# An antibody Fv against a PemK family protein

The starting design was an antibody Fv modelled on a PemK family protein from Natrialbaceae. All structures and outcomes here were computed, and none was tested experimentally.

Target sequence: MASDLERCDVCYGDDPFKGADYSRPWVLISNESQPFQGDQYIALALTTRTWHDGFVRIPDDAWVEGGTPKSSSIVPWSVETIDANDIEFRQGRLETALVDETVATLTEYVS

Starting design: VH: QVQLQESGPGLVKPSETLSLTCTVSGYSITSTSRWNWIRQPFGKGLEWMGYIDEDGDTLFNPSLKNRVTISRDTSKNQFSLKLSSVTAADTAVYYCARGVPESIFMYWGQGTTVTVSS VL: DIQMTQSPSSLSASVGDRVTITCRASQDISNKLNWYQQKPGKAPKLLIYYRGVLYSGVPSRFSGSGSGTDYTFTISSLQPEDIATYFCQQAYSDTTTFGGGTKLEIK

The two are predicted to dock like this:
């Protein structure tokens, strides 16, 4: 499970901000150059909430495989380090172009 | 290591209420999931009966909704099925299952057989 | 209510054969289609979800494809341990439904 995960995978796992045992989908944005690759991942949260100006909408055709039950967006400021042991399963995979766009959006907030 | 275990009487008389309990270990039933009951008459297909979710909200199969109640006891980490006014047609194996996300049934109990007979 | 029509209802094949099972939904279910394997006397096991994502530990000989209303489950090279009944399930609606099942036997 953990050894199979890579950038652009969407995984279901604990949200450290929401307290005990709240889980949600996360898109992995880190690559193999990250220290502790395979044990930890840098990720952004997905949300089903109503369109916000800053959210990056996920079109249905951006899923290479899998998906979320309801239409979702990526929250480009929701940066977290996710422990591989907190990932329960992989939900799918997003196209690289969408993930690159989202990382570019994140970079605008921190550069 | 989420585990689900069904328990309850294996024999129920016609017109009575079938009552089953699913005990969940390794995961809290108040954490994000749908907690489902699914049944299978012998040699036949699977029929979803309904769920209770992490907030206590329920949804039932429209073909059964007048007879189905699903409830939970969060202090025991259990959820339960009641099916009223049973007939021989309700004889089946009954499974509990965790749906995550939503209706992907990744975790199942072993199943329990309920026979409706005089 | 979304009807799922699964075919064939039963199938015999030899070890090494390619096996194909189909499911047709009464409406577009947007790839929210799952496949389960059930061995006699056991609970169903998830194999594939959302058309084509293999569940953890599922051998790569199992695959899923399709879109819209028409979905296909394939075993690329049948193994003796694959004797089971297979079910599709639409997870598009909150009122989820299963196909009628396909009993797979080995000659």

Binder residues are labelled HC (heavy chain) or LC (light chain) and numbered sequentially along each chain, not by an antibody scheme. Unlabelled residues are the target's.

CDR-H3 lay across Tyr12, Pro69 and Phe89, flanked by salt bridges from HC Arg98 to Glu88 and from HC Glu102 to Lys70. CDR-L2 followed the loop from Glu65 to Pro69, framework residue LC Tyr49 met the strand bearing Arg90 and Gln91, and CDR-H1 reached Asp21. This was the first working design.

## The surface around Phe89 and Gln91

The first variant combined HC Ser31Arg, HC Pro101Tyr and LC Val53Ile. The serine had hydrogen-bonded to the Asp21 backbone, the proline had rested on Pro69 and Phe89, and the valine on Glu65. Predicted affinity fell. The arginine formed a salt bridge with Asp14, the tyrosine spread to Tyr12 and Thr68 and hydrogen-bonded to Gln91, and the isoleucine added Gly66 and Gln91. These gains do not explain the decline.

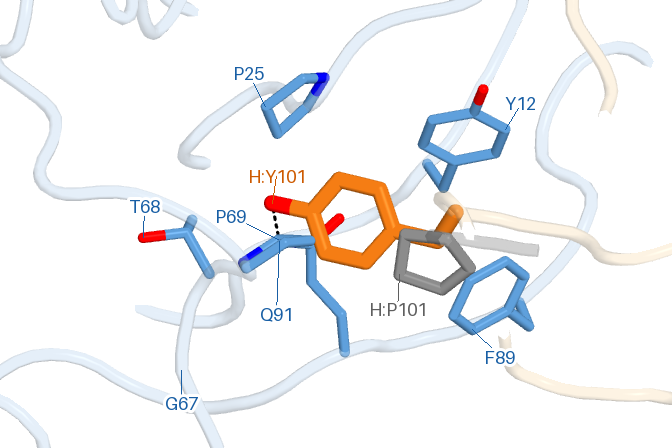
HC Pro101Tyr near Tyr12, Pro69, Phe89 and Gln91, with the old side chain gray, the new one orange and target residues blue. Throughout, dashed lines are the polar contacts of just the one model drawn; a bond that most other predictions lack is treated as absent in the text.

LC Tyr49Leu replaced a residue that lay against Gln91 and hydrogen-bonded to the Arg90 backbone. The edit was predicted to stabilize the complex and entered the working design. Leucine gave up the bond but contacted Phe89 and Gln91, while LC Val53 gained Arg90 and Gln91 and HC Val100 lost Phe89. A smaller nonpolar side chain may have let the light chain settle closer to this strand.

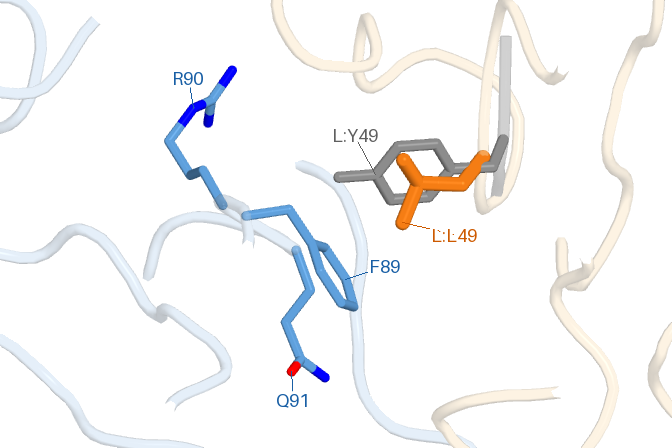
LC Tyr49Leu beside Phe89, Arg90 and Gln91.

## The charged flanks and CDR-L2

HC Arg34Leu, HC Arg98Thr, HC Glu102Ile and LC Tyr55Phe came together. They replaced, respectively, a positive charge near Lys70, the partners of Glu88 and Lys70, and a ring touching Phe89. The set was predicted to be severely damaging, and the Fv could not be placed reliably. Losing both salt bridges plausibly outweighed any relief of repulsion at Lys70.

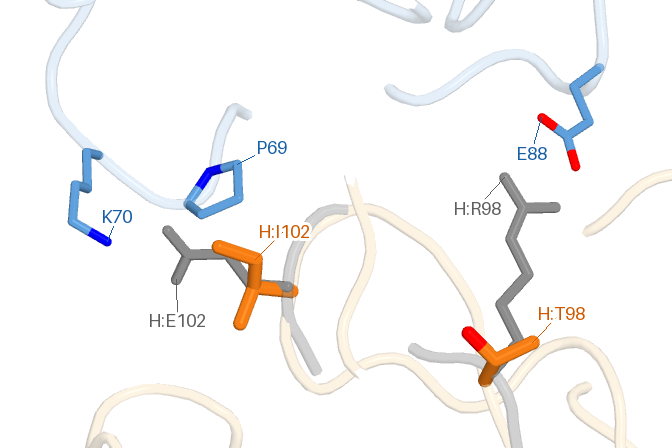
HC Glu102Ile and HC Arg98Thr near Pro69, Lys70 and Glu88, with the variant laid onto the earlier design's pose.

The next variant carried HC Ser31Val, LC Leu49Asn and LC Tyr50Asn, at positions that had contacted Asp21, the Phe89 and Gln91 pair, and the stretch from Gly66 to Pro69. Predicted affinity fell sharply, and the binding orientation became uncertain. Glycine-rich loops expose flat backbone that suits an aromatic ring, and small polar amides probably covered both this loop and Phe89 poorly.

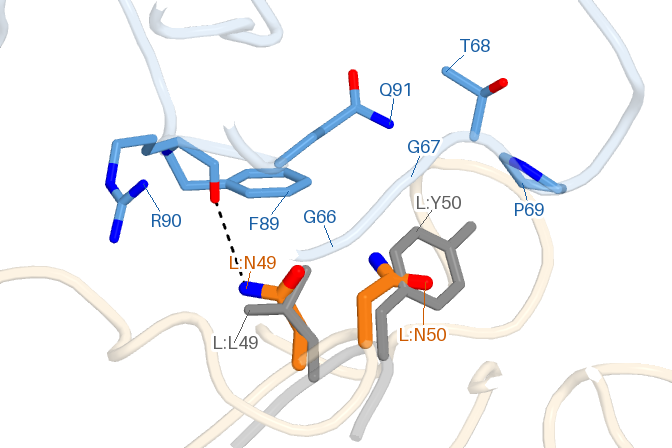
LC Tyr50Asn and LC Leu49Asn near the Gly66 to Pro69 loop, Phe89, Arg90 and Gln91.

HC Val100Ala shortened a residue resting on Tyr12, while LC Gly52Ile and LC Ser56Arg enlarged residues that grazed Glu65 and the Glu88 and Phe89 pair, respectively. Together they were expected to reduce affinity greatly. No dependable arrangement emerged, so lost nonpolar contact and crowding at the rim both remained possible causes.

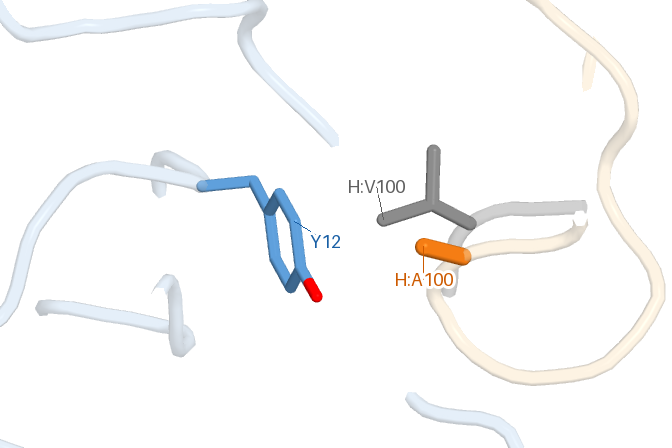
HC Val100Ala beside Tyr12.

## HC position 31 and CDR-H3

HC Ser31Trp put a large ring in place of the serine next to Asp21. It was predicted to be tolerated and was not retained. Tryptophan touched both Ala20 and Asp21, suggesting an open edge where extra surface earned little.

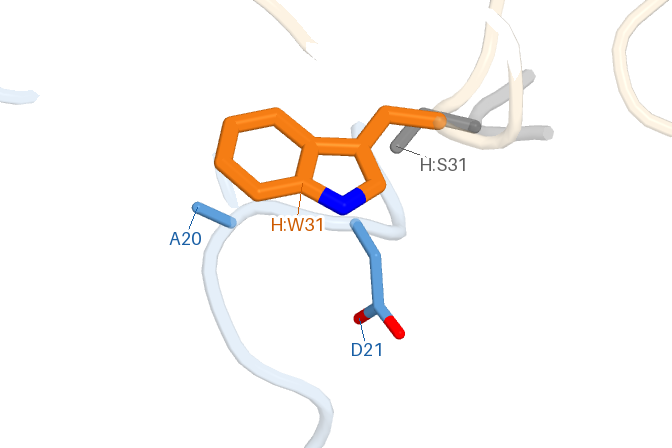
HC Ser31Trp beside Ala20 and Asp21.

HC Glu102Met removed the carboxylate from a residue that lay on Pro69 and paired with Lys70. Predicted affinity was lower. Methionine touched both residues, and HC Arg34 was no longer close to Lys70, but nonpolar contact apparently did not replace the salt bridge in this background.

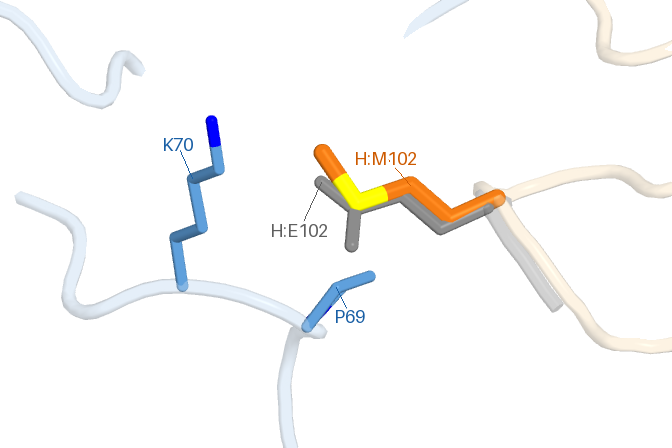
HC Glu102Met beside Pro69 and Lys70.

Another variant joined HC Arg98Trp and HC Pro101Asp with LC Tyr55Ser and LC Ser56Thr. The arginine had paired with Glu88, the proline had contacted Tyr12, Pro69 and Phe89, the tyrosine had met Phe89, and the serine had brushed Glu88 and Phe89. The combination was predicted to destabilize the complex strongly. The new tryptophan and serine made no lasting contact, the threonine met Met1, and the aspartate hydrogen-bonded to Gln91 but left Phe89. Losing a salt bridge and putting charge on a nonpolar patch probably outweighed the gains made by CDR-H1.

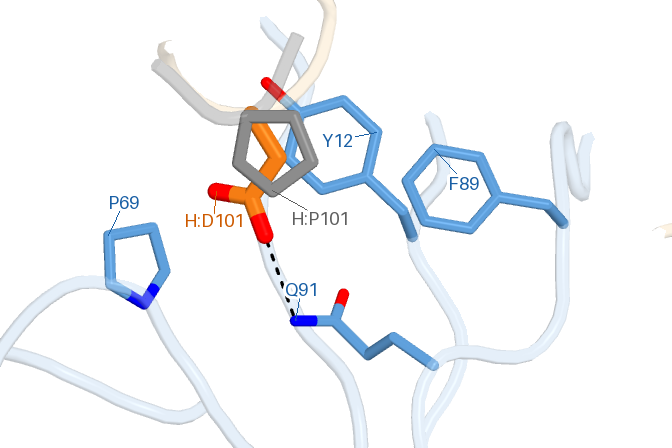
HC Pro101Asp near Tyr12, Pro69, Phe89 and Gln91.

HC Pro101Leu altered the same proline, alongside HC Asp57Asn, away from the target, and LC Gly52Asn, at the fringe near Glu65. Predicted affinity rose, and all three edits joined the working design. Leucine kept the proline's partners and added Gln91, HC Val100 regained Phe89, and the asparagines made little or no contact. An aliphatic side chain may fit this patch better than tyrosine or aspartate, although its contribution was not isolated.

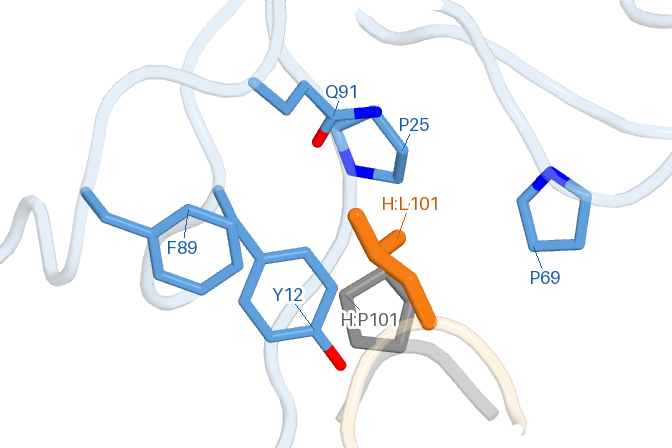
HC Pro101Leu near Tyr12, Pro25, Pro69, Phe89 and Gln91.

## CDR-H1 and the light-chain contacts

HC Ser31Arg was next combined with HC Glu102Asp, LC Leu49Tyr and LC Tyr50Ser. The old residues had engaged the Asp21 backbone, Pro69 and Lys70, Gln91, and Gly66 to Thr68, respectively. Predicted affinity was far lower. The arginine again paired with Asp14 and the restored tyrosine bonded to the Arg90 backbone, but the shorter aspartate missed Lys70 and the serine touched only Gly66. Those losses probably dominated.

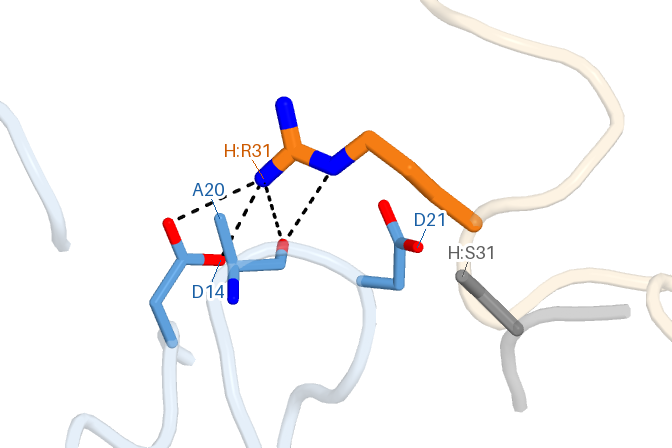
HC Ser31Arg near Asp14, Ala20 and Asp21.

LC Leu49Tyr also accompanied HC Ser31Gly, HC Glu54Asp and HC Met106Phe. The leucine had met Gln91, the serine Asp21 and the methionine Phe89, while the glutamate had no regular partner. This variant was expected to reduce affinity markedly. Glycine only skimmed Asp21, though HC Tyr27 and HC Ser28 gained hydrogen bonds to Ser23 and Asp21. The phenylalanine stayed on Phe89 and the tyrosine bonded to the Arg90 backbone, but LC Val53 lost Arg90 and Gln91, and LC Lys32 lost its bond to Thr68. The added rings may have pushed the light chain away.

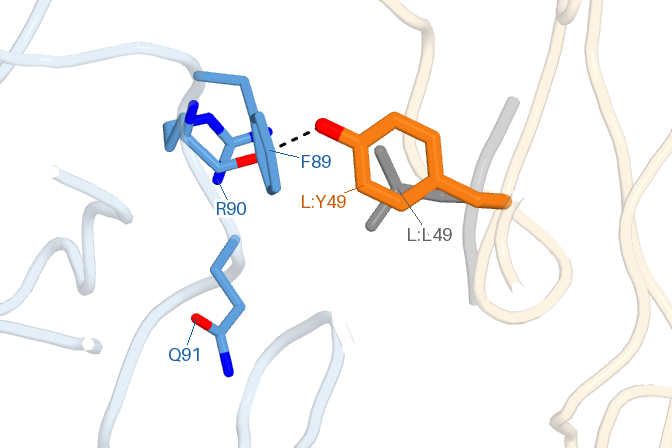
LC Leu49Tyr beside Phe89, Arg90 and Gln91.

HC Tyr27Glu, HC Glu102Met and LC Arg51Lys replaced a hydrogen-bond partner of the Asp21 backbone, the partner of Lys70 and a marginal contact with Val64. The set was predicted to be tolerated but was not adopted. The new glutamate and lysine lay clear of the target, and methionine again touched Pro69 and Lys70. The contacts do not explain why these losses were harmless, but the salt bridge's value seemed to depend on context.

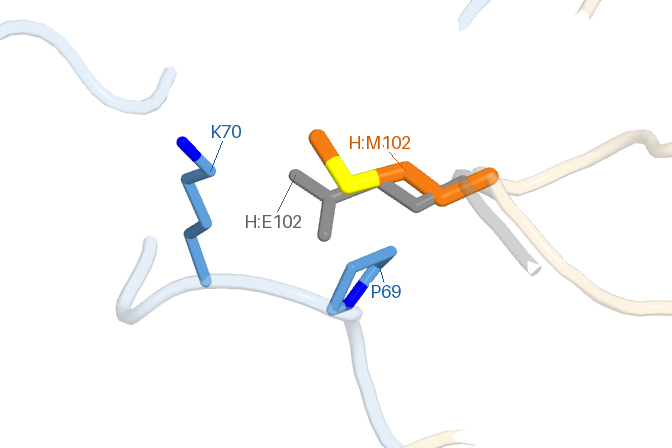
HC Glu102Met near Pro69 and Lys70.

HC Ser31Tyr replaced the serine bonded to the Asp21 backbone. Predicted affinity was essentially unchanged, and the serine stayed. Tyrosine made its own hydrogen bond to Asp21, again suggesting a permissive position.

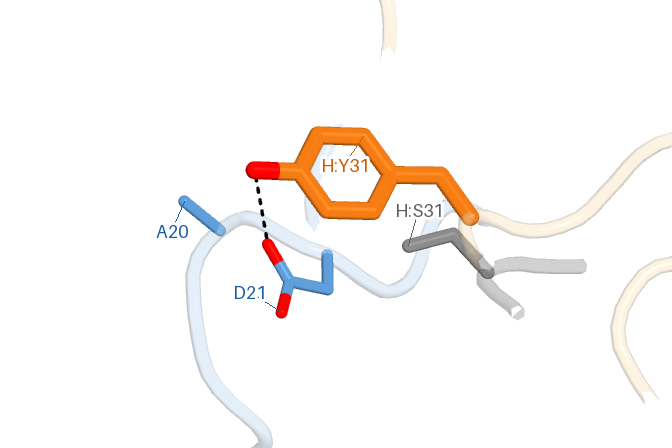
HC Ser31Tyr beside Ala20 and Asp21.

## The heavy-chain loops

HC Ser103Arg lengthened a CDR-H3 residue with no persistent contact. It was predicted to be neutral and was set aside. The arginine only grazed Pro69 and found no acidic partner on the target.

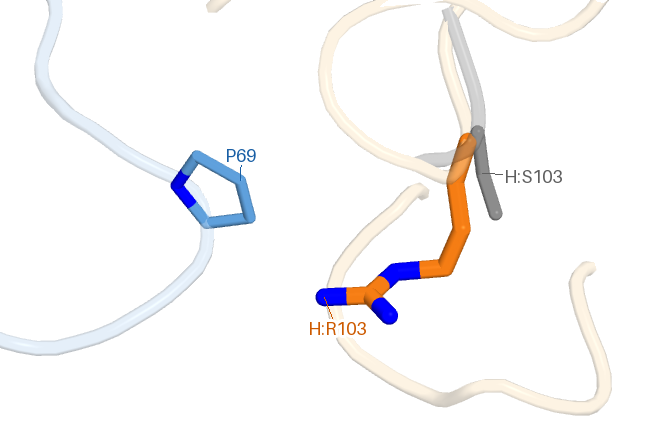
HC Ser103Arg near Pro69.

HC Met106Trp enlarged a residue lying against Phe89. Predicted affinity fell steeply. Tryptophan touched Glu88 as well as Phe89, but its rigid bulk probably fitted poorly, in keeping with the earlier phenylalanine variant.

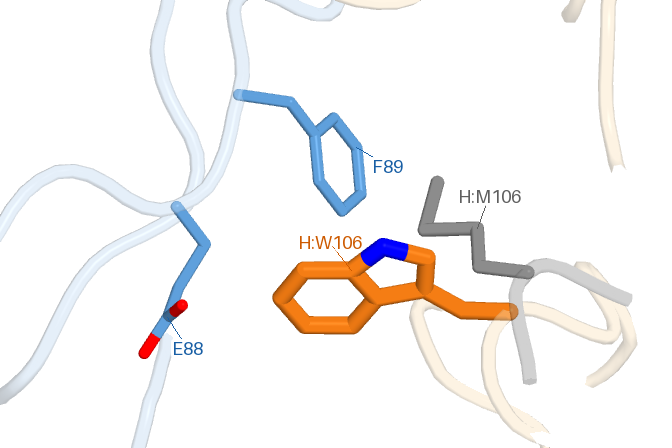
HC Met106Trp beside Glu88 and Phe89.

HC Met106Ala trimmed that Phe89 contact, together with HC Ser31Gly at the Asp21 contact and with HC Leu59Asn and LC Thr95Leu, both outside the interface. The combination was predicted to be advantageous and became the working design. Only the glycine touched the target, and lightly, while HC Tyr27 bonded to Ser23 and HC Ser28 to Asp21. Because those bonds had also appeared in the poorer glycine variant, they could not alone account for the gain. Relief of crowding near Phe89 may have contributed.

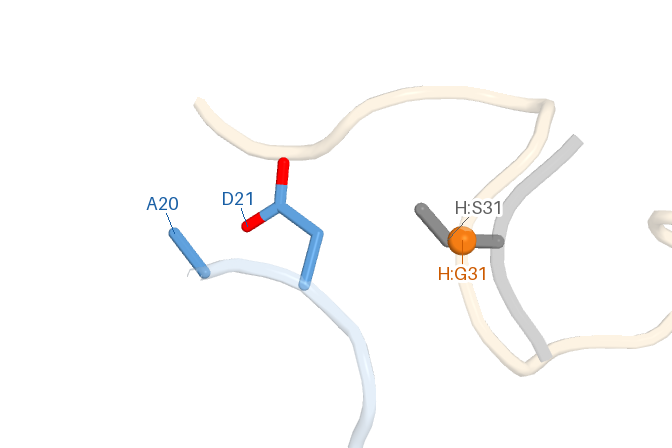
HC Ser31Gly beside Ala20 and Asp21.

HC Tyr27Phe, HC Arg98Trp and HC Val100Leu altered residues that had bonded to Asp21 and Ser23, paired with Glu88, and rested on Tyr12 and Phe89, respectively. They were predicted to destabilize the complex and were dropped. Leucine kept the valine's partners, but phenylalanine lost the hydrogen bonds, tryptophan found no partner, and HC Ser28 left Asp21. The missing polar interactions were the likely cause.

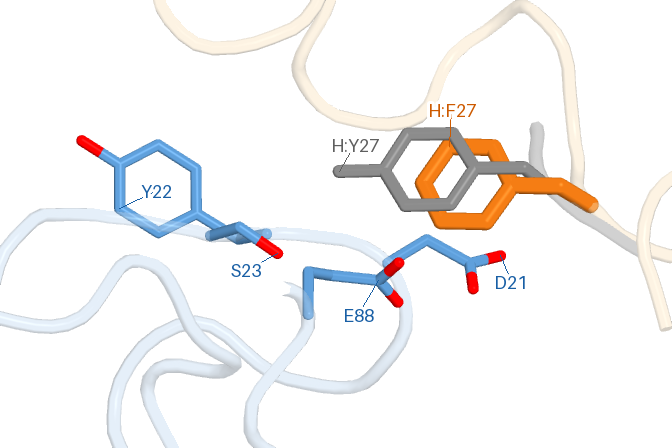
HC Tyr27Phe near Asp21, Tyr22, Ser23 and Glu88.

## The whole interface

The best design carried HC Ser31Gly, HC Asp57Asn, HC Leu59Asn, HC Pro101Leu and HC Met106Ala, with LC Tyr49Leu, LC Gly52Asn and LC Thr95Leu. Its predicted affinity was far higher than at the start, and its interface was modelled with confidence.

Best design: VH: QVQLQESGPGLVKPSETLSLTCTVSGYSITGTSRWNWIRQPFGKGLEWMGYIDEDGNTNFNPSLKNRVTISRDTSKNQFSLKLSSVTAADTAVYYCARGVLESIFAYWGQGTTVTVSS VL: DIQMTQSPSSLSASVGDRVTITCRASQDISNKLNWYQQKPGKAPKLLILYRNVLYSGVPSRFSGSGSGTDYTFTISSLQPEDIATYFCQQAYSDLTTFGGGTKLEIK

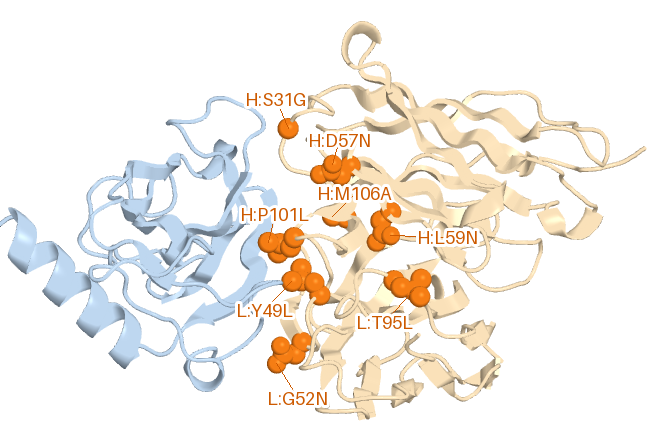
The final complex, with the target pale blue, the binder pale orange and side chains that differ from the start as orange spheres.

The predictions favored moderately sized aliphatic side chains over Tyr12, Pro69, Phe89 and Gln91, as supplied by HC Val100, HC Leu101 and LC Leu49, of which only the last was tested alone. They also favored keeping the ring of LC Tyr50 on the glycine-rich loop, HC Arg98 opposite Glu88 and, less consistently, HC Glu102 opposite Lys70. The best design met Asp21 and Ser23 with hydrogen bonds from HC Tyr27, HC Ser28 and HC Thr32, while HC position 31 accepted both small and large residues.

The predictions disfavored aromatic bulk at HC position 106 and tyrosine at LC position 49, along with combinations that put small polar or charged residues over Phe89 or removed both salt bridges. Added contacts alone did not reliably raise predicted affinity.